# A nanobody against a bacterial DUF2283 protein

The target, a bacterial DUF2283 domain-containing protein: MRVRYDPEADALYIRFREGVIEETDEVSSGVMLDLDVDGNPVGLEILNASQKLGMPPLTVELEIPEIRKQQAL

The starting binder, a nanobody of 118 residues: QWQLVESGGGLVQAGGSLRLSCTASGFAVSDVTTGWYRQTAGNEREWVAFIRPRGKTFYADSVKGRFTISRDNAKNTVYLQMNSLKPEDTAVYYCAAYDLDELSPHHWGQGTPVTVSS

The predicted pose of the binder on its target:
């Protein structure tokens, strides 16, 4: 899983897995769900992210049961 | 080299219309997501619209119903038709293209200024 914030575009991207994006659904204003041919999620795009999420500065915590990652630390 | 060149910006009265063009080179506009962003001084860039490789279009709420993104694959050009313009639409408008392996804009034009006067 890859999480990327683009400060130039103010966009947050979460790629859940590798895959070909077949279709994109706007699930709410500026929130795009990218789907493969079987309708499974590939990624999530949040446009104008700072306004939608209210998170400057942006921090991401990732908790993995066997390996702990803390991006803010 | 991927290049994006915007044109069509200028001064227009409120309620007026303007059509922006973005001509691409080094790639086909039909192969990637392309779109428009805008920026006012002291603020972050704001997403306006994009068009997916298969032609599906998406718009920010602030422009929905007034702006139309389209493209001409034969001219390798993306358009933004802006109708019912308001003073708050005043900004520098940027054409952008997504990298094939990124879910974000990676290539930008130099921008075309649009001023909407009352």
């Amino acid at each position: 899983m890859r999480v990327r914030y683009d400060p130039e575009a103010d966009a947050l991207y979460i790629r859940f897995r590798e895959g070909v994006i077949e279709e994109t659904d706007e699930v709410s204003s500026g929130v795009m769900l990218d789907l493969d041919v079987d309708g499974n999620p590939v990624g999530l795009e949040i446009l104008n992210a700072s306004q939608k999420l209210g998170m400057p500065p942006l921090t991401v915590e990732l908790e993995i049961p066997e390996i702990r990652k803390q991006q803010a630390l | 080299q991927w290049q994006l060149v915007e044109s069509g910006g200028g001064l227009v009265q409120a309620g007026g219309s303007l059509r922006l063009s973005c001509t691409a080179s080094g790639f086909a506009v039909s192969d990637v997501t392309t779109g428009w962003y805008r920026q006012t001084a002291g603020n972050e860039r704001e997403w306006v619209a994009f068009i997916r490789p298969r032609g599906k279009t998406f718009y920010a709420d602030s422009v929905k119903g007034r702006f139309t993104i389209s493209r001409d694959n034969a001219k390798n050009t993306v358009y933004l038709q802006m109708n019912s313009l308001k003073p708050e639409d005043t900004a520098v408008y940027y054409c952008a293209a997504y990298d094939l392996d990124e879910l974000s804009p990676h290539h930008w034009g130099q921008g075309t200024p649009v001023t909407v006067s009352s």

The site lies mostly on the target's strands. Its Y13, M32 and L47 offer surfaces for nonpolar packing, R4 and R15 supply positive charge, and E22, E23, D25, D34 and E45 form an acidic region. The nanobody meets the site with its CDR2 and CDR3 loops and part of its framework. Numbering is sequential along each chain and follows no antibody scheme.

Every structure and effect described here rests on computational prediction, not measurement. Each mutant is compared with its parent, the best design up to that point.

## CDR2 aromatics and the CDR3 contact at target Y13

The first mutant combines F50→V in CDR2 with S104→M in CDR3. In the parent, F50 rests on target M32 and L47, and S104 on target Y13. In silico, affinity declines. The mutant cannot be placed reliably on the target, so its contacts offer no explanation.

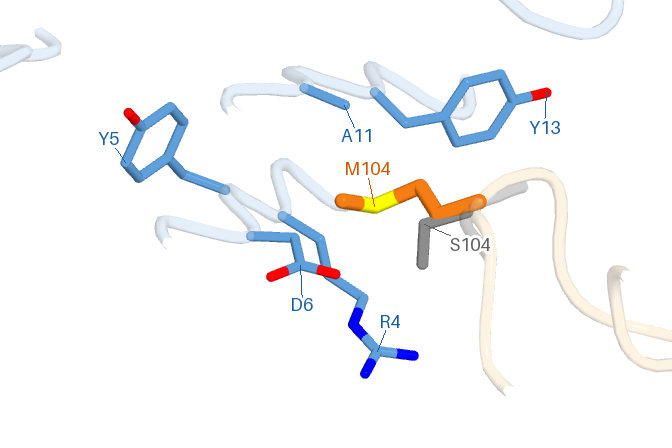
S104→M near target R4, D6 and Y13, with the old side chain gray, the new one orange and target residues blue. Here and below, any dashes link polar atoms that lie close in one sampled model; the text follows the consensus of the predictions, so the two can differ.

E102→G and S104→L replace the binder's salt-bridge partner for target R4 and the serine against target Y13. Predicted affinity stands below the parent's. L104 spreads over target R4, D6, A11 and Y13, but G102 makes no lasting contact and binder W108 releases target E8. The added packing may not repay the lost polar interactions.

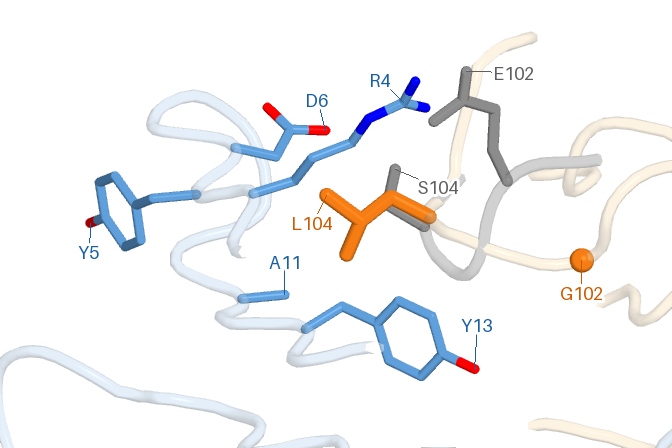
S104→L and E102→G near target R4, D6, A11 and Y13.

F58→L changes a CDR2 ring that lies across target T24, E26 and M32. When it is introduced, the modelled complex is far weaker. No dependable binding geometry emerges, but a plausible inference is that this patch needs a broad, flat side chain.

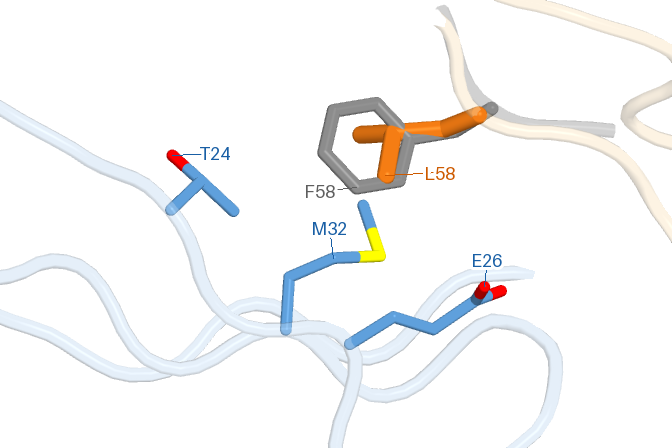
F58→L near target T24, E26 and M32.

F50→W enlarges the ring that covers target M32 and L47. The predicted interface is likely about as good as the parent's. W50 keeps those contacts and reaches target E45, suggesting room for a larger aromatic but little reward. Like every mutant that only ties, it is not carried forward.

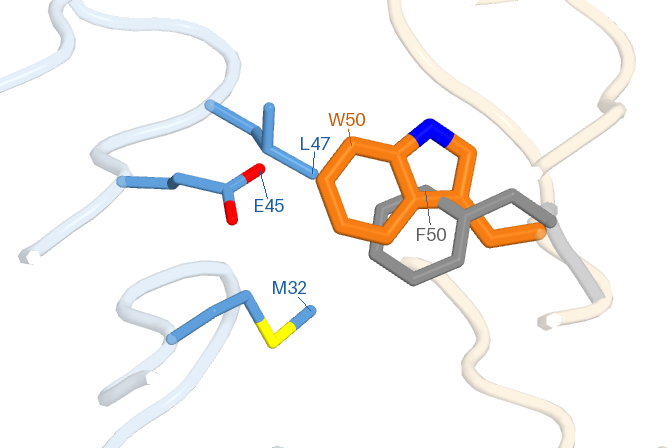
F50→W near target M32, E45 and L47.

F50→I and S104→Y alter the side chains against target M32 and L47 and against target Y13, respectively. With both in place, computed binding falls. Y104 lies against target R4 and Y13, while I50 only grazes target M32 and binder E102 loses its salt bridge. Poorer coverage at position 50 would fit the valine and tryptophan results, although the tyrosine may share responsibility.

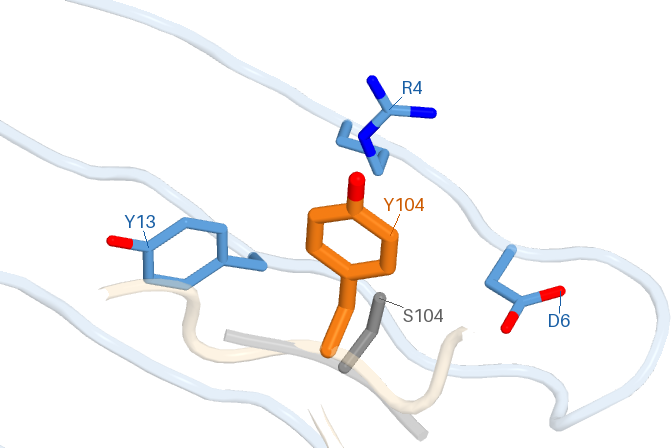
S104→Y near target R4, D6 and Y13.

Y59→R puts a charge at a CDR2 position that only brushes target E26. In silico, affinity is on par with the parent's. R59 is just as peripheral, which probably explains the indifference, and a new contact between binder L103 and target I21 brings no evident benefit.

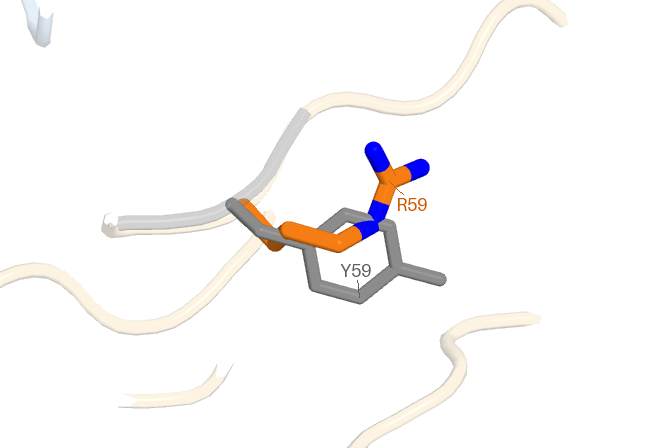
Y59→R, with no target residue close enough to be drawn.

S104→M now appears alone, at the serine touching target Y13. Predicted affinity stands level with the parent's. M104 extends to target R4 and D6 as well, while binder W108 loses its hold on target E8, perhaps an even trade. This points to F50→V as the likelier liability in the first mutant.

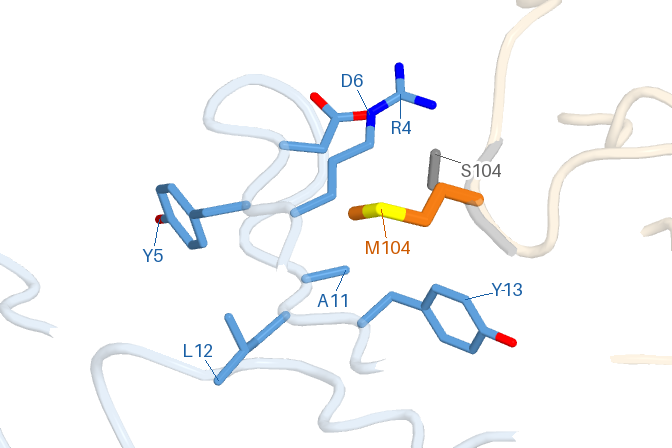
S104→M near target R4, D6, A11 and Y13.

## CDR3 along the target's strands

Y98→M and E102→W replace a tyrosine that skims target Y13, E45 and L47 and the glutamate paired with target R4. When they are introduced, the modelled complex is weaker. M98 finds no stable partner, W102 leans on target R15 as binder L103 leaves it, and binder W47 loses its backbone hydrogen bond to target N48. Loss of the E102 salt bridge again accompanies a decline, though its role is not isolated.

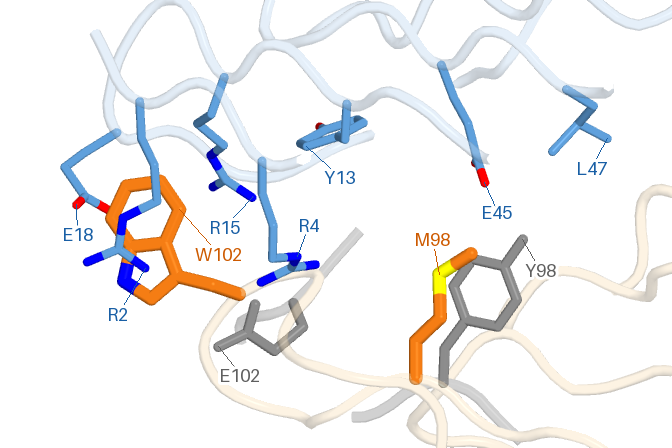
E102→W and Y98→M near target R4, Y13, R15, E45 and L47.

P105→Q exchanges a CDR3 proline that sits against target A9. The predicted interface is likely better than the parent's, and this mutant becomes the new parent. Q105 itself hardly reaches target R4 and D6. Instead, binder Y98 gains a hydrogen bond to target E45 and binder L100 settles on target Y13, while framework R45 gives up its salt bridge to target E8. Proline restricts the backbone, so its removal probably lets the loop find a better fit.

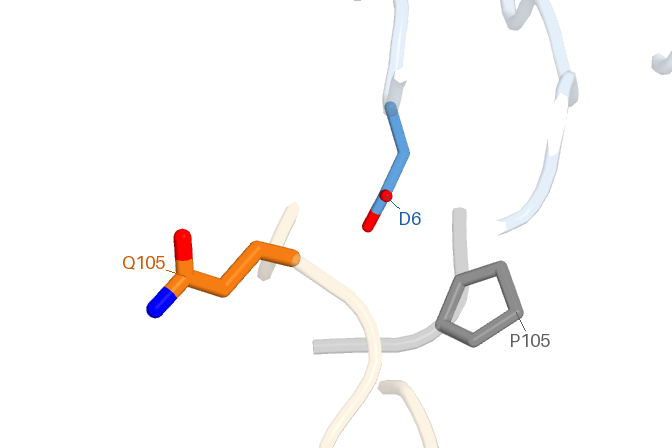
P105→Q near target D6, with the old binder laid onto the new pose.

R54→K and L103→F come next. Binder R54 pairs with target E22, while L103 contacts target R2, Y13 and R15 and makes a backbone hydrogen bond to target R4. With both substitutions in place, computed binding stays level. K54 preserves the salt bridge, and F103 keeps leucine's partners while adding packing against target R4. Each replacement seems to do much the same job as before.

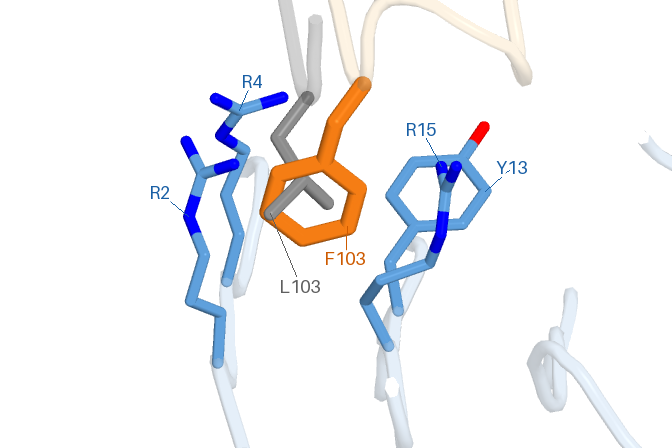
L103→F near target R2, R4, Y13 and R15.

F58→L returns alongside L100→H, changing the ring over target T24, E26 and M32 and the leucine against target Y13 and I21. In silico, affinity declines. H100 hydrogen-bonds to target Y13 but leaves I21. L58 no longer reaches target T24, and binder K56 loses its links to target E23, T24 and D25. Given the result for F58→L alone, a loosened CDR2 is a likely contributor.

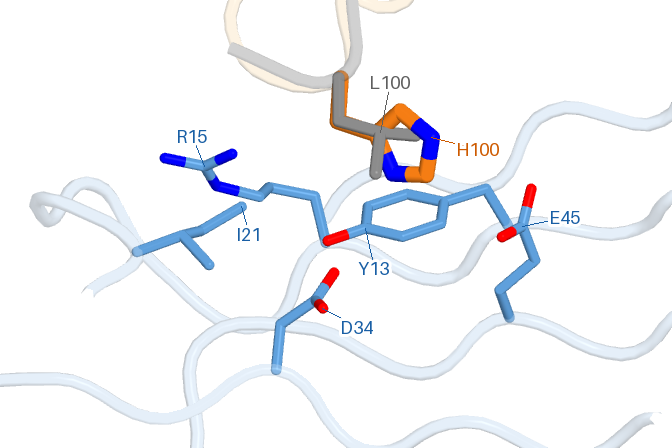
L100→H near target Y13, R15 and I21.

## CDR2 at the acidic region

R52→T and R54→H replace the arginines that form salt bridges with target D34 and E45 and with target E22, respectively. Predicted affinity stands far below the parent's. T52 scarcely meets target T24, and H54 touches target E22 without an ion pair. Lost charge complementarity is the likely cause, since threonine is short and neutral and histidine is mostly uncharged.

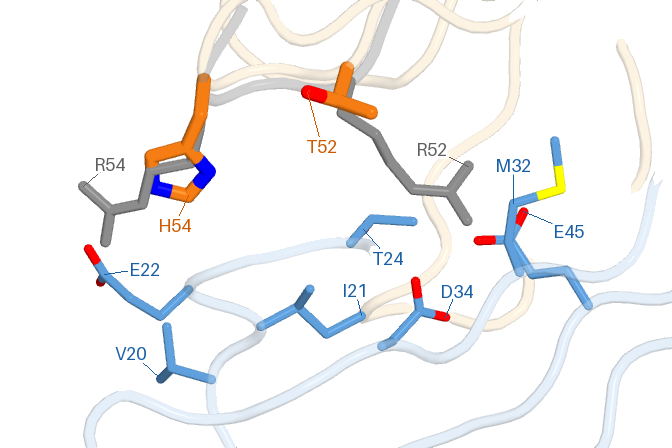
R52→T and R54→H near target E22, T24, D34 and E45.

R54→W and Y98→H change the binder's partners for target E22 and E45. When they are introduced, the modelled complex is about as tight as before. W54 lies along target I21 through T24 and hydrogen-bonds to E23, while H98 keeps only a glancing contact with target E45. The salt bridge at position 54 appears replaceable, which makes R52 the likelier critical loss in the preceding mutant.

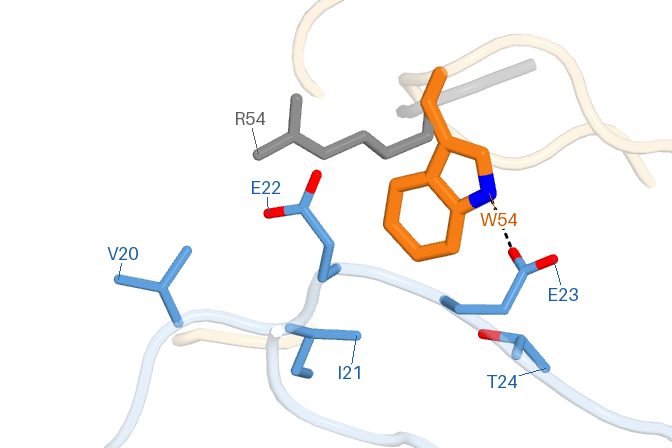
R54→W near target I21, E22, E23 and T24.

## CDR3 between target A9 and I21

D101→E lengthens an acid paired with target R15, and H106→F replaces a histidine that hydrogen-bonds to target D6 and contacts A9. The predicted interface is likely better than the parent's, and both substitutions are carried forward. E101 moves to target V20 and I21, hydrogen-bonding to the latter's backbone. F106 covers target D6, A9 and A11, and framework Y37 gains a hydrogen bond to the backbone of target A9. A nonpolar ring plausibly suits these alanines, but this mutant alone cannot assign credit.

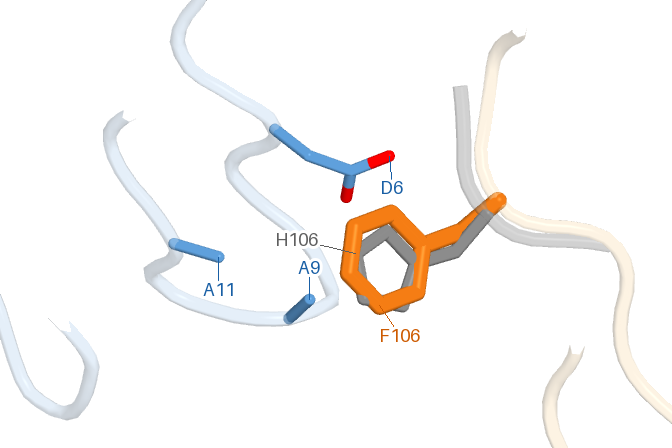
H106→F near target D6, A9 and A11.

Q105→P and F106→P place prolines at a position on the fringe of target R4 and at the ring covering target D6, A9 and A11. With both in place, computed binding falls steeply. P105 remains marginal, P106 retains only target D6, and binder Y37 loses its new hydrogen bond. Proline has neither an aromatic face nor a backbone NH, so lost packing and a constrained loop may both contribute.

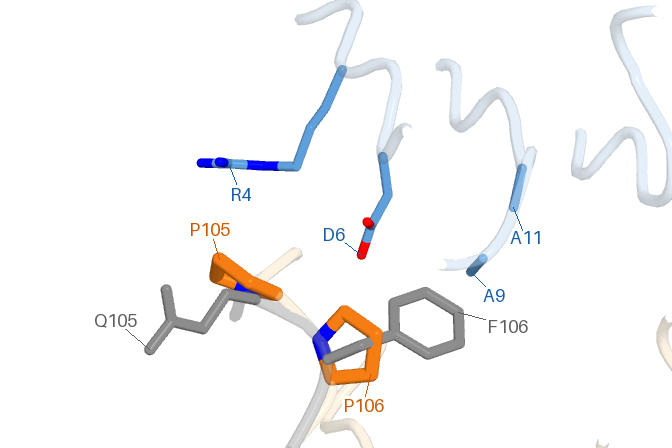
F106→P and Q105→P near target R4, D6, A9 and A11.

E101→D restores aspartate where glutamate contacts target V20 and I21. In silico, affinity is on par with the parent's, so E101 stays. D101 recovers the salt bridge to target R15, apparently an equivalent arrangement. The earlier paired gain therefore probably comes from H106→F.

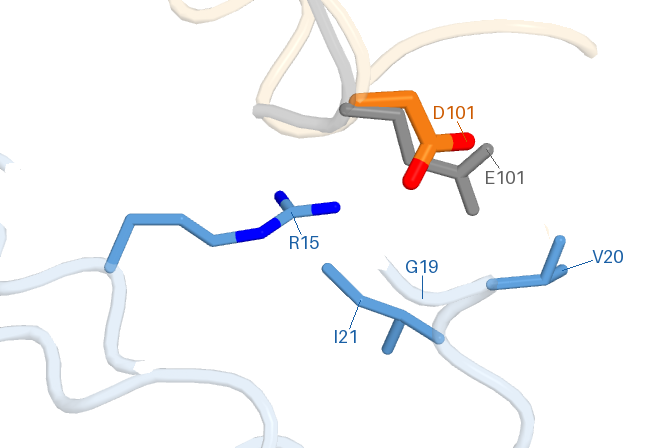
E101→D near target R15, V20 and I21.

S104→W adds bulk at a serine that now makes a backbone hydrogen bond to target R4. Predicted affinity stands level with the parent's. W104 contacts target R4, A11, L12 and Y13, while neighbouring loop residues exchange partners. As with methionine, extra packing here seems to redistribute the interface without strengthening it.

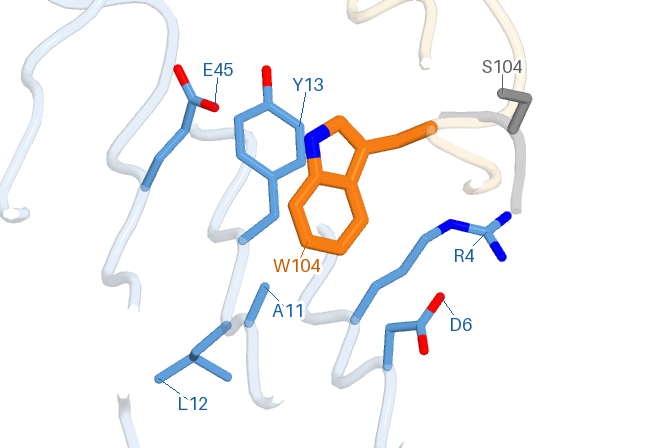
S104→W near target R4, A11, L12 and Y13.

## The surface around target T24

R52→K and F58→K put lysines on either side of binder K56. R52 bridges target D34 and E45 and hydrogen-bonds to T24, while F58 covers target T24, E26 and M32. When both are introduced, the modelled complex is far weaker. K52 holds target E45 but misses D34, and K58 keeps the ring's partners. Charge alone seems insufficient: lysine copies neither arginine's forked head nor phenylalanine's flat face, though the costs cannot be separated here.

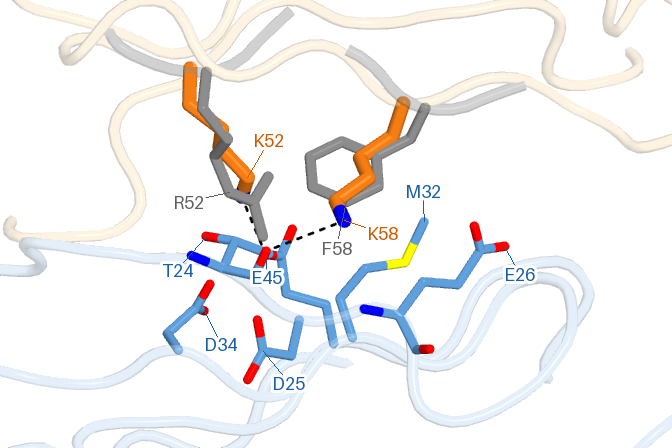
F58→K and R52→K near target T24, E26, M32, D34 and E45.

R54→H and Y98→R replace the arginine paired with target E22 and the tyrosine hydrogen-bonded to target E45. With both in place, computed binding rises, and both are kept. H54 lies along target I21 through T24 and hydrogen-bonds to T24, while binder L100 and L103 gain packing on target I21 and R4, respectively. R98 sits near the like charge of target R4, which should be unfavorable. The histidine's fit may help, but tryptophan covers the same stretch in a mutant that only ties, so the contacts do not fully explain the gain.

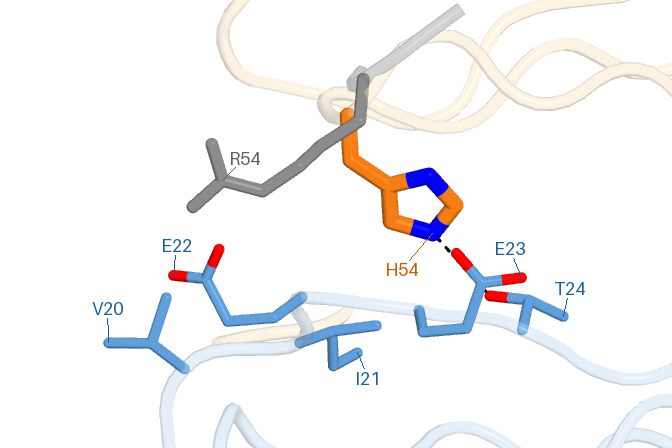
R54→H near target I21, E22, E23 and T24.

## The whole interface

The best design overall carries R54→H, Y98→R, D101→E, P105→Q and H106→F, and is predicted to bind far better than the starting nanobody.

Its sequence: QWQLVESGGGLVQAGGSLRLSCTASGFAVSDVTTGWYRQTAGNEREWVAFIRPHGKTFYADSVKGRFTISRDNAKNTVYLQMNSLKPEDTAVYYCAARDLEELSQFHWGQGTPVTVSS

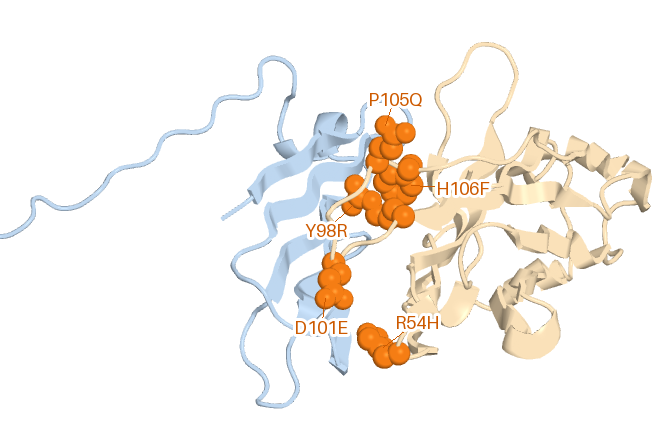
The final complex, with the target pale blue, the binder pale orange and side chains that differ from the start as orange spheres.

In CDR2, the predictions favor arginine at binder position 52 to span target D34 and E45, phenylalanine at 58 over target T24, E26 and M32, and an aromatic ring at 50 against target L47. Position 54 accepts either a cation for target E22 or a ring along target I21 through T24.

In CDR3, they favor nonpolar side chains at 100 and 103 around target Y13, phenylalanine at 106 over target A9 and A11, and glutamine over proline at 105, apparently for the loop's shape. Either acid serves at 101, and arginine at 98 is supported only in company with H54.

Extra bulk at binder position 104 brings no predicted gain. The changes to avoid are aliphatic replacements for the CDR2 rings, lysine or threonine at 52, and prolines at 105 and 106, with the caution that most of these appear only in paired substitutions.